The target is a VanZ family protein from Marinimicrobium.

Target sequence: MTVPAWWRPLCRWQFVLLLAIYSYFGLTTASGPHIPQYNDKLMHFLGYGVAGWSITVALPGWPVWQRLLVLVAYSTGIEVIQHFLPPRTFSLGDILANIGGALLGLGSAELARRLAPNLSRTLLER

Starting minibinder sequence: PIWLFAAQFHVLMFTPAAKYILPELKEELKELEEAGEKSEEVEEKIKEVEEDIKETEMVLKILKIIQIILNIIQANQ

Predicted structure:
């Protein structure tokens, strides 16, 4: 029982693509459709929840704290860059929402791997 | 929203993968059960394959539920 040779590259590239897309929308200065301010924190939370799953799929052999560190470093880096892109600003609230989401995503992904160990070995760990 | 698209992509990745694995496990079980020899080693392998089948079926059920939730969220956008 084996997976195709393209499966592992797909798992890694989907995370790279996710970061590219998140960087594009996080660093653009153009206004998009209006989003209420309280929904902004929800979008950060849900976005990094999905990112937690995405990095787990891409880097399943890394310890959870290393995957979290990558996401925190990425989030902080985006906020720092936004400080230099008016009208955008640095926001600790956004970083905290991102951390909360990442913890939920990483935790639920790790729980799923423990509940389905055969699929985890077959799809992620080989 | 971007997160919804990414979540949908993960379901689209893993649902076909699990659907591909399940029939191979069922065929392996059939071959083990049709073996004329029922040693302790064969019986243990049968148990392992049966557990893997149950796990894969559970994962497919969970992926279906997640897809339903994503459909509801998308319909309310």
């Amino acid at each position: 029982m084996t997976v195709p040779a393209w499966w592992r590259p797909l798992c890694r590239w989907q995370f790279v693509l996710l970061l590219a897309i998140y960087s594009y929308f996080g660093l653009t200065t153009a206004s998009g459709p209006h989003i209420p301010q309280y929904n902004d924190k929800l979008m950060h939370f849900l976005g990094y929840g999905v990112a937690g799953w995405s990095i787990t799929v891409a880097l399943p052999g890394w310890p959870v704290w290393q995957r979290l560190l990558v996401l925190v470093a990425y989030s902080t880096g985006i906020e720092v860059i936004q400080h230099f892109l008016p009208p955008r600003t640095f926001s600790l609230g956004d970083i905290l929402a991102n951390i909360g989401g990442a913890l939920l995503g990483l935790g639920s992904a790790e729980l799923a791997r423990r509940l389905a160990p055969n699929l985890s070995r077959t799809l992620l760990e080989r | 929203p971007i997160w919804l698209f990414a979540a949908q992509f993960h379901v689209l990745m893993f649902t076909p993968a699990a659907k591909y694995i399940l029939p191979e496990l069922k065929e392996e079980l059939k071959e083990l059960e049709e073996a004329g020899e029922k040693s302790e080693e064969v019986e243990e392998k049968i148990k392992e394959v049966e557990e893997d089948i149950k796990e894969t079926e559970m994962v497919l059920k969970i992926l279906k539920i997640i897809q339903i939730i994503l459909n509801i969220i998308q319909a309310n956008q």

Every structure and binding outcome below is a prediction from a modeled interface, not a measurement.

## Step 1: positions 6, 14 and 52

For Ala6 to Leu, Phe14 to Leu and Asp52 to Leu in the binder, the call is that predicted binding is down. In the starting design, which remains the incumbent, Phe14 on helix 1 sits against target Trp7, Val57, Leu123 and Leu124. Ala6 grazes target Leu18 and Val50, and Asp52 on helix 2 meets target Asn118. Leucine may fill the aromatic ring's space poorly, but the variant cannot be placed reliably and no mutation is isolated.

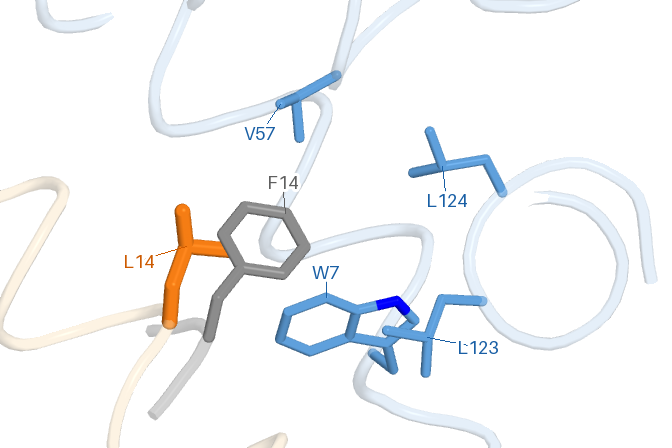
Phe14 to Leu, with the old side chain in gray, the new one in orange, and target Trp7, Val57, Leu123 and Leu124 in blue. Dashes in these pictures mark polar contacts in a single prediction; the discussion ignores those that don't recur across predictions.

## Step 2: positions 25 and 55

The predicted effect of Leu25 to Ile with Glu55 to Met on binding is strongly unfavorable. In the incumbent, Leu25 contacts target Met1, while Glu55 on helix 2 lies along target Ala116, Pro117 and Asn118 and hydrogen bonds to the backbone of Asn118 and Leu119. Methionine has similar reach but no carboxylate, so it probably forfeits those bonds. No dependable binding mode emerges.

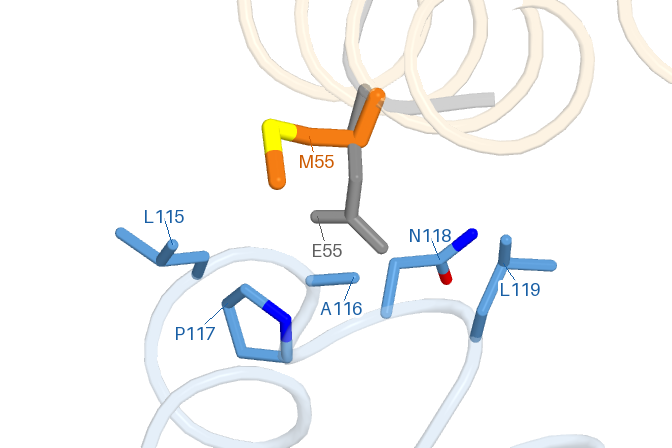
Glu55 to Met, laid onto the earlier design's pose, beside target Leu115 through Leu119.

## Step 3: positions 3 and 13

The variant carrying Trp3 to Phe and Met13 to Pro is compared with the incumbent, and its modeled binding is judged far worse. Binder Trp3 normally covers target Leu46 and Val50, and Met13 nestles among target Trp7, Leu10, Cys11 and Gln14. The variant's placement is uncertain. Both side chains shrink, and proline may also distort helix 1 because it lacks a backbone amide hydrogen.

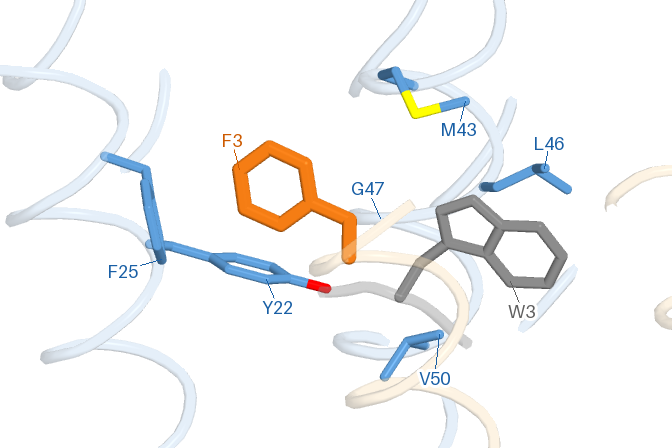
Trp3 to Phe, with target Tyr22, Phe25, Met43, Leu46, Gly47 and Val50.

## Step 4: positions 1, 56 and 58

Step 4 combines Pro1 to Tyr, Thr56 to Met and Met58 to Asn, and the prediction marks it as probably a much worse binder. In the incumbent, Pro1 only brushes target Met43, Thr56 brushes target Asn118 and Leu119, and Met58 rests on target Leu115. Larger side chains might crowd the marginal contacts, and polar asparagine is a poor partner for leucine, but no trustworthy complex is available to distinguish these explanations.

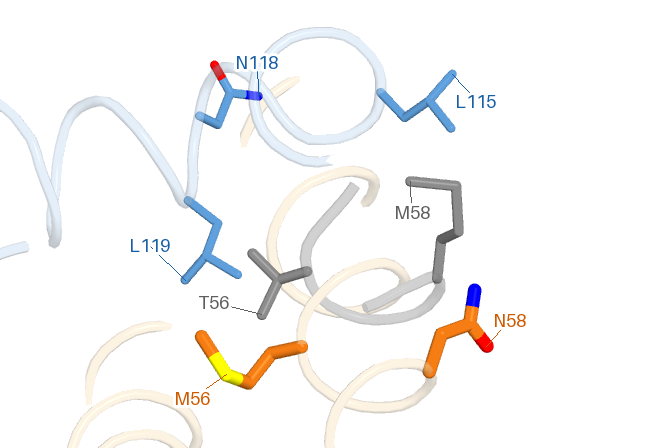
Thr56 to Met and Met58 to Asn, near target Leu115, Asn118 and Leu119.

## Step 5: positions 25, 52 and 56

Against the target, the variant with Leu25 to Tyr, Asp52 to His and Thr56 to Trp is predicted to perform far worse than the incumbent. The original residues meet target Met1, Asn118 and, lightly, the Asn118 and Leu119 pair, respectively. Every replacement brings an aromatic ring, perhaps more bulk than this region accepts, although the model finds no convincing pose in which to check.

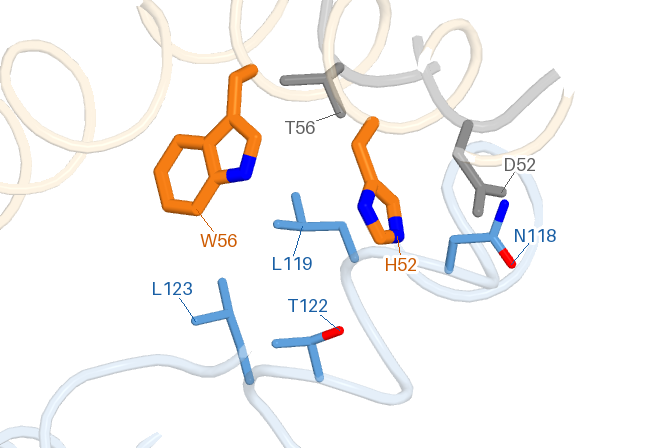
Thr56 to Trp and Asp52 to His, with target Asn118, Leu119, Thr122 and Leu123.

## Step 6: positions 2 and 52

The call for Ile2 to Pro with Asp52 to Asn is that predicted binding is up. Binder Pro2 keeps the contacts with target Tyr22 and Phe25 but gives up Ile21, and Asn52 lies against target Asn118 as aspartate did. The contacts alone do not explain the gain. Proline suits the first turn of a helix and stacks well on aromatic rings, but either mutation could be responsible. Both carry forward.

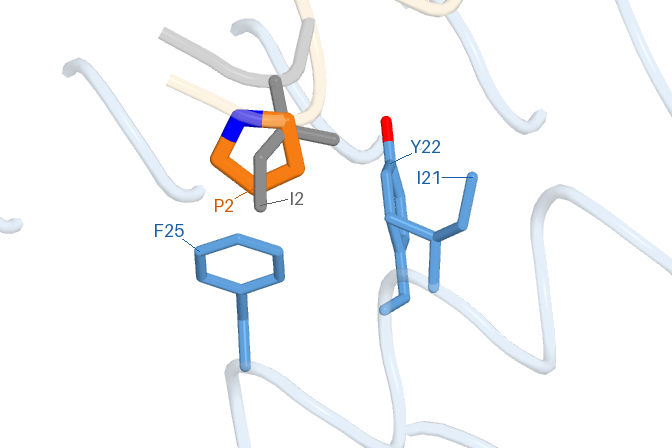
Ile2 to Pro, beside target Ile21, Tyr22 and Phe25.

## Step 7: position 55

The computed effect of Glu55 to Val on binding is strongly unfavorable. In the incumbent, Glu55 hydrogen bonds to the backbone of target Asn118 and Leu119 and to the Asn118 side chain. Valine is short, nonpolar and a weaker helix former, and the variant has no reliable pose. This single mutation shows that Glu55 matters, plausibly because its carboxylate caps exposed amides at the start of a target helix.

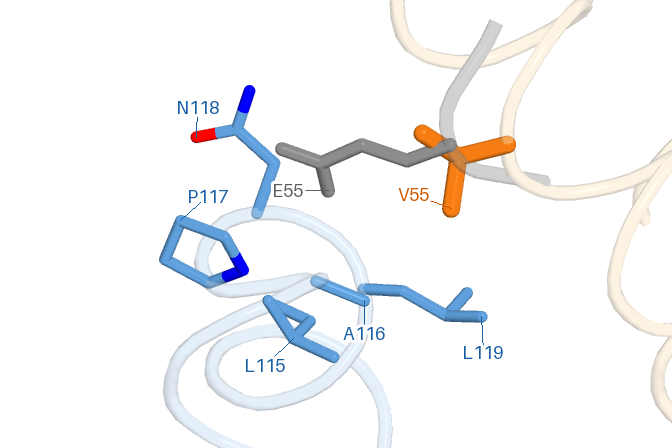
Glu55 to Val, facing target Leu115 through Leu119.

## Step 8: positions 2 and 14

The variant with Pro2 to Asp and Phe14 to Val is judged far worse than the incumbent in predicted binding. Aspartate puts a charge where Pro2 meets the rings of target Tyr22 and Phe25. Valine offers much less surface than Phe14 to target Trp7, Val57, Leu123 and Leu124. Either could weaken hydrophobic packing, though the bound arrangement is unresolved.

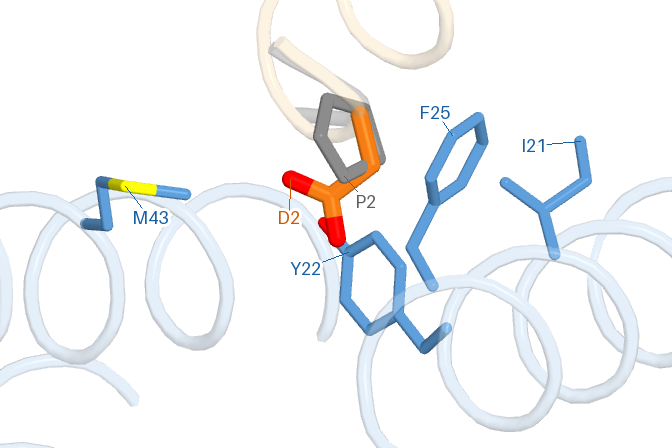
Pro2 to Asp, with target Ile21, Tyr22, Phe25 and Met43.

## Step 9: position 10

The prediction marks His10 to Asn as probably a better binder. Binder His10 hydrogen bonds to target Gln14 and touches Ser54. Asn10 keeps the Gln14 bond and trades the Ser54 contact for packing and a hydrogen bond with target Trp53. Binder Phe5, Ala6 and Phe14 also gain contacts with target Leu17, Leu18 and Trp53, respectively, suggesting that the smaller amide lets helix 1 settle closer. Asn10 joins the incumbent.

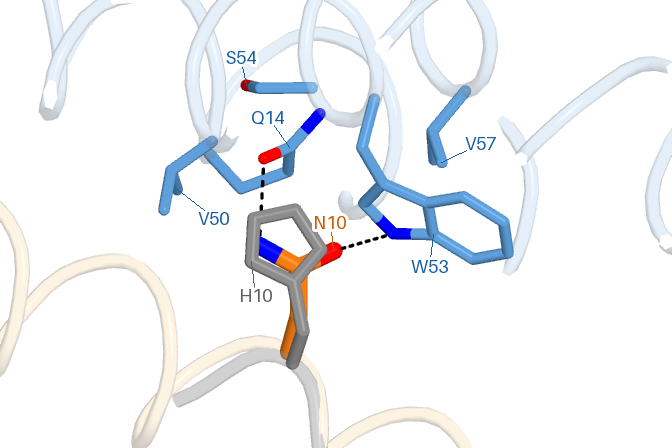
His10 to Asn, among target Gln14, Val50, Trp53, Ser54 and Val57.

## Step 10: positions 9 and 55

With Phe9 to Pro and Glu55 to Ser, the binder is expected to perform far worse than the incumbent. Phe9 lies against target Leu10 and Gln14, whereas proline only skims Gln14 and Leu17. Ser55 loses the backbone hydrogen bonds and hardly reaches target Leu115 and Ala116. Elsewhere, binder Trp3 and Phe5 lose contacts while Ala6, Pro16 and Glu24 gain some, suggesting a shift of helix 1 that fails to compensate.

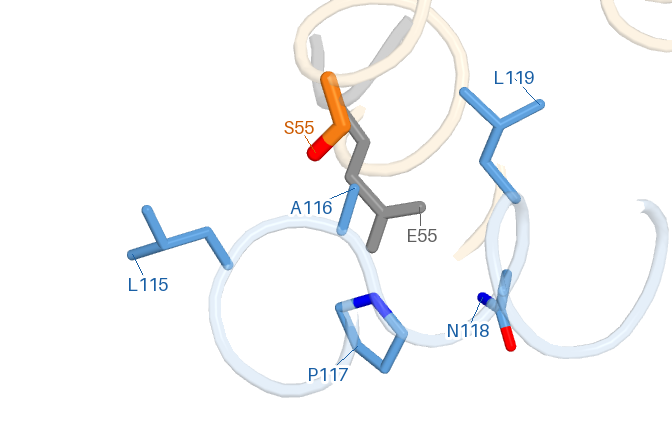
Glu55 to Ser, next to target Leu115 through Leu119.

## Step 11: positions 2, 10 and 58

For Pro2 to Ile, Asn10 to His and Met58 to Arg, computed binding is down. Ile2 regains target Ile21, but His10 exchanges target Trp53 for Ser54, and charged Arg58 retains only a glancing contact with target Leu115. Binder Trp3 also parts from target Met43, and Phe5 from target Leu17 and Ile21. Looser packing on both helices is a plausible cause.

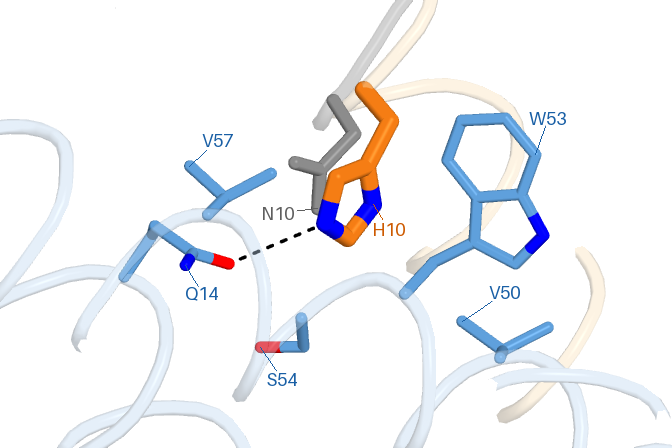
Asn10 to His, with target Gln14, Val50, Trp53, Ser54 and Val57.

## Step 12: positions 10, 16 and 52

The predicted effect of Asn10 to His, Pro16 to Ala and Asn52 to Asp on binding is essentially null, and the incumbent stays. His10 again loses target Trp53, and binder Phe5, Ala6 and Phe9 shed contacts. Neither residue at position 16 holds a steady target contact, and both at position 52 hydrogen bond to target Asn118. Given step 9, the other mutations may offset a cost from histidine, but the contacts do not show how.

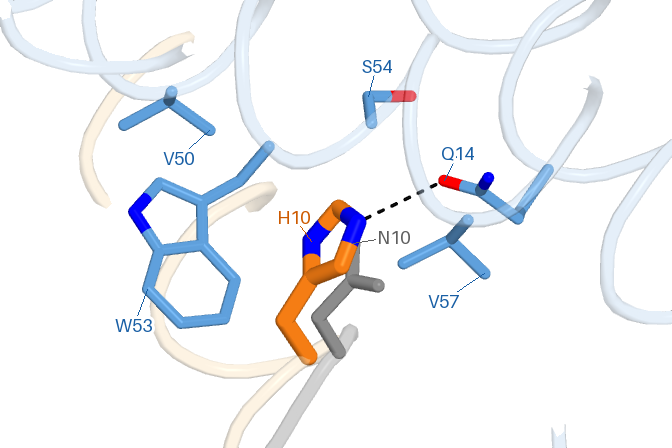
Asn10 to His, shown against target Gln14, Val50, Trp53, Ser54 and Val57.

## Step 13: positions 9 and 25

The variant with Phe9 to Asp and Leu25 to His is compared with the incumbent, and its modeled binding is judged worse. Asp9 loses the ring's contacts with target Leu10 and Gln14 and only grazes Leu17, which binder Phe5 no longer engages. His25 meets target Met1 just as leucine does. The small, charged side chain at position 9 is the likelier cause, though it is not tested alone.

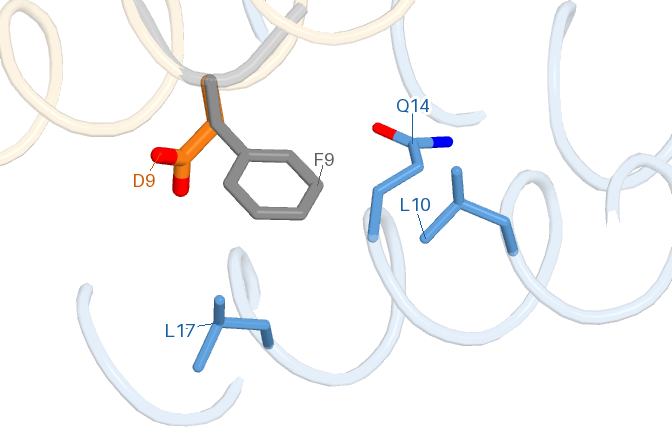
Phe9 to Asp, near target Leu10, Gln14 and Leu17.

## Step 14: positions 10 and 55

Asn10 to Phe with Glu55 to Asp is, by prediction, probably a much worse binder. Phenylalanine cannot reproduce the hydrogen bonds from Asn10 to target Gln14 and Trp53. Aspartate keeps the charge of Glu55 but is a methylene shorter and may fall short of the backbone at target Asn118 and Leu119. Both explanations are tentative because the variant cannot be positioned with confidence.

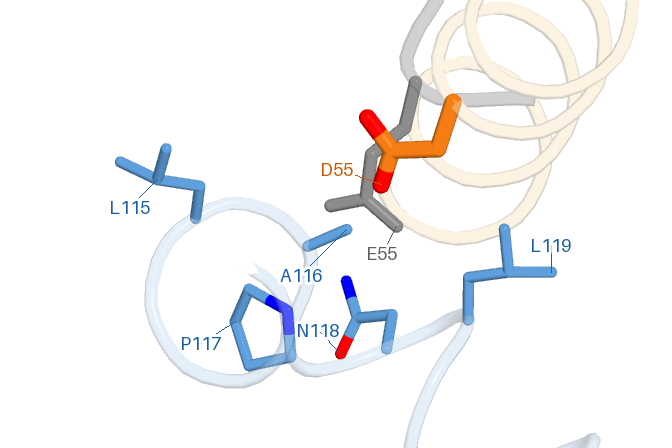
Glu55 to Asp, opposite target Leu115 through Leu119.

## Step 15: position 8

Against the target, the Gln8 to Leu variant is predicted to perform on par with the incumbent, and it is not kept. Although position 8 lies on the binder's helix 1, neither side chain makes lasting contact with the target. The added hydrophobic surface presumably has no partner to bury it.

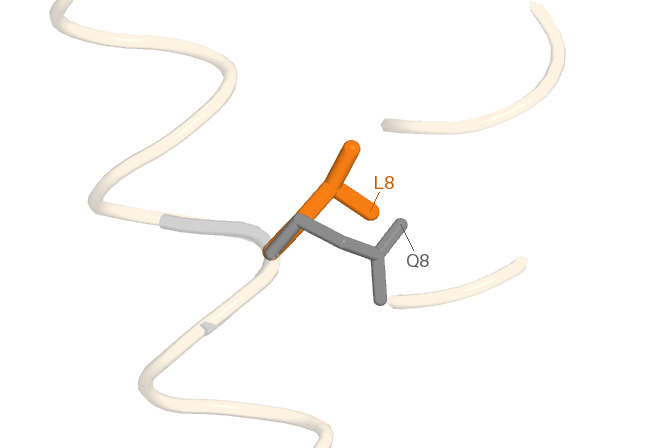
Gln8 to Leu, with no target residue close enough to be drawn.

## Step 16: positions 16, 23 and 45

The call for Pro16 to Ala, Pro23 to Gly and Lys45 to Arg is that predicted binding is sharply up. Ala16 now rests on target Trp6, while positions 23 and 45 still lack steady target contacts. Binder Asn52 gains target Met1, and Glu55 loses target Pro117. Removing two prolines from within helix 1 may let it follow the target more closely. Ala16 cannot take sole credit, since in step 12 it appears without this contact or a net gain. All three mutations carry forward.

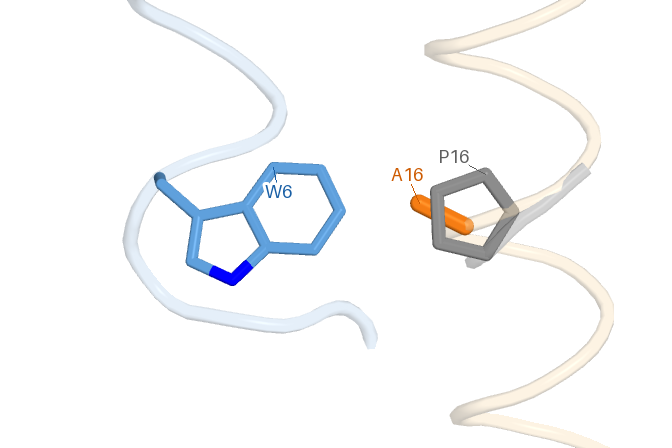
Pro16 to Ala, beside target Trp6.

## Step 17: positions 55 and 56

The modeled effect of Glu55 to Asp with Thr56 to Ser on binding is unfavorable, so the incumbent stands. Glu55 hydrogen bonds to target Asn118 and Leu119, whereas Asp55 holds no stable contact. Ser56 brushes target Leu119 as threonine does. Binder Ala17 and Asn52 also lose their packing against target Leu123 and Asn118, respectively. This suggests that position 55 needs reach as well as charge.

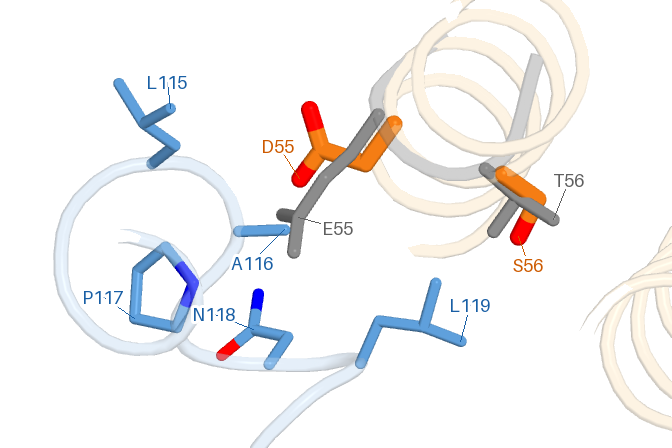
Glu55 to Asp and Thr56 to Ser, with target Leu115 through Leu119.

## The best design and what the predictions favor

The best design comes from step 16 and is predicted to bind far better than the start. It carries Ile2 to Pro, His10 to Asn, Pro16 to Ala, Pro23 to Gly, Lys45 to Arg and Asp52 to Asn.

Final sequence: PPWLFAAQFNVLMFTAAAKYILGELKEELKELEEAGEKSEEVEERIKEVEENIKETEMVLKILKIIQIILNIIQANQ

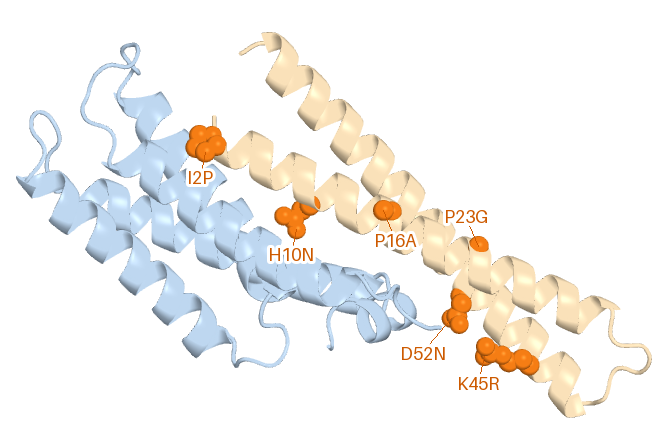
The whole final complex, with the target in pale blue, the binder in pale orange, and side chains that differ from the start as orange spheres.

The predictions favor a long, mostly hydrophobic face on the binder's helix 1. Pro2 meets target Tyr22 and Phe25, Trp3 covers the patch around target Leu46 and Val50, and Phe5 and Phe9 follow the target helix bearing Leu10 through Ile21. Met13 and Phe14 supply large nonpolar side chains around target Trp7, alanines fit at positions 6, 7, 16 and 17, and Ile21 and Leu25 meet target Met1.

Two polar binder positions have the clearest support, since each is tested alone. Position 10 favors a compact amide that hydrogen bonds to target Gln14 and Trp53. Position 55 favors glutamate, long enough to reach the backbone of target Asn118 and Leu119, with binder Asn52 and Val59 packing alongside.

The predictions argue against shortening Glu55 or making it nonpolar. More tentatively, because the evidence comes from combined mutations, they disfavor smaller residues at position 14, aspartate at positions 2 and 9, bulky residues at position 56, polar replacements for Met58, and proline within helix 1 beyond its first turn.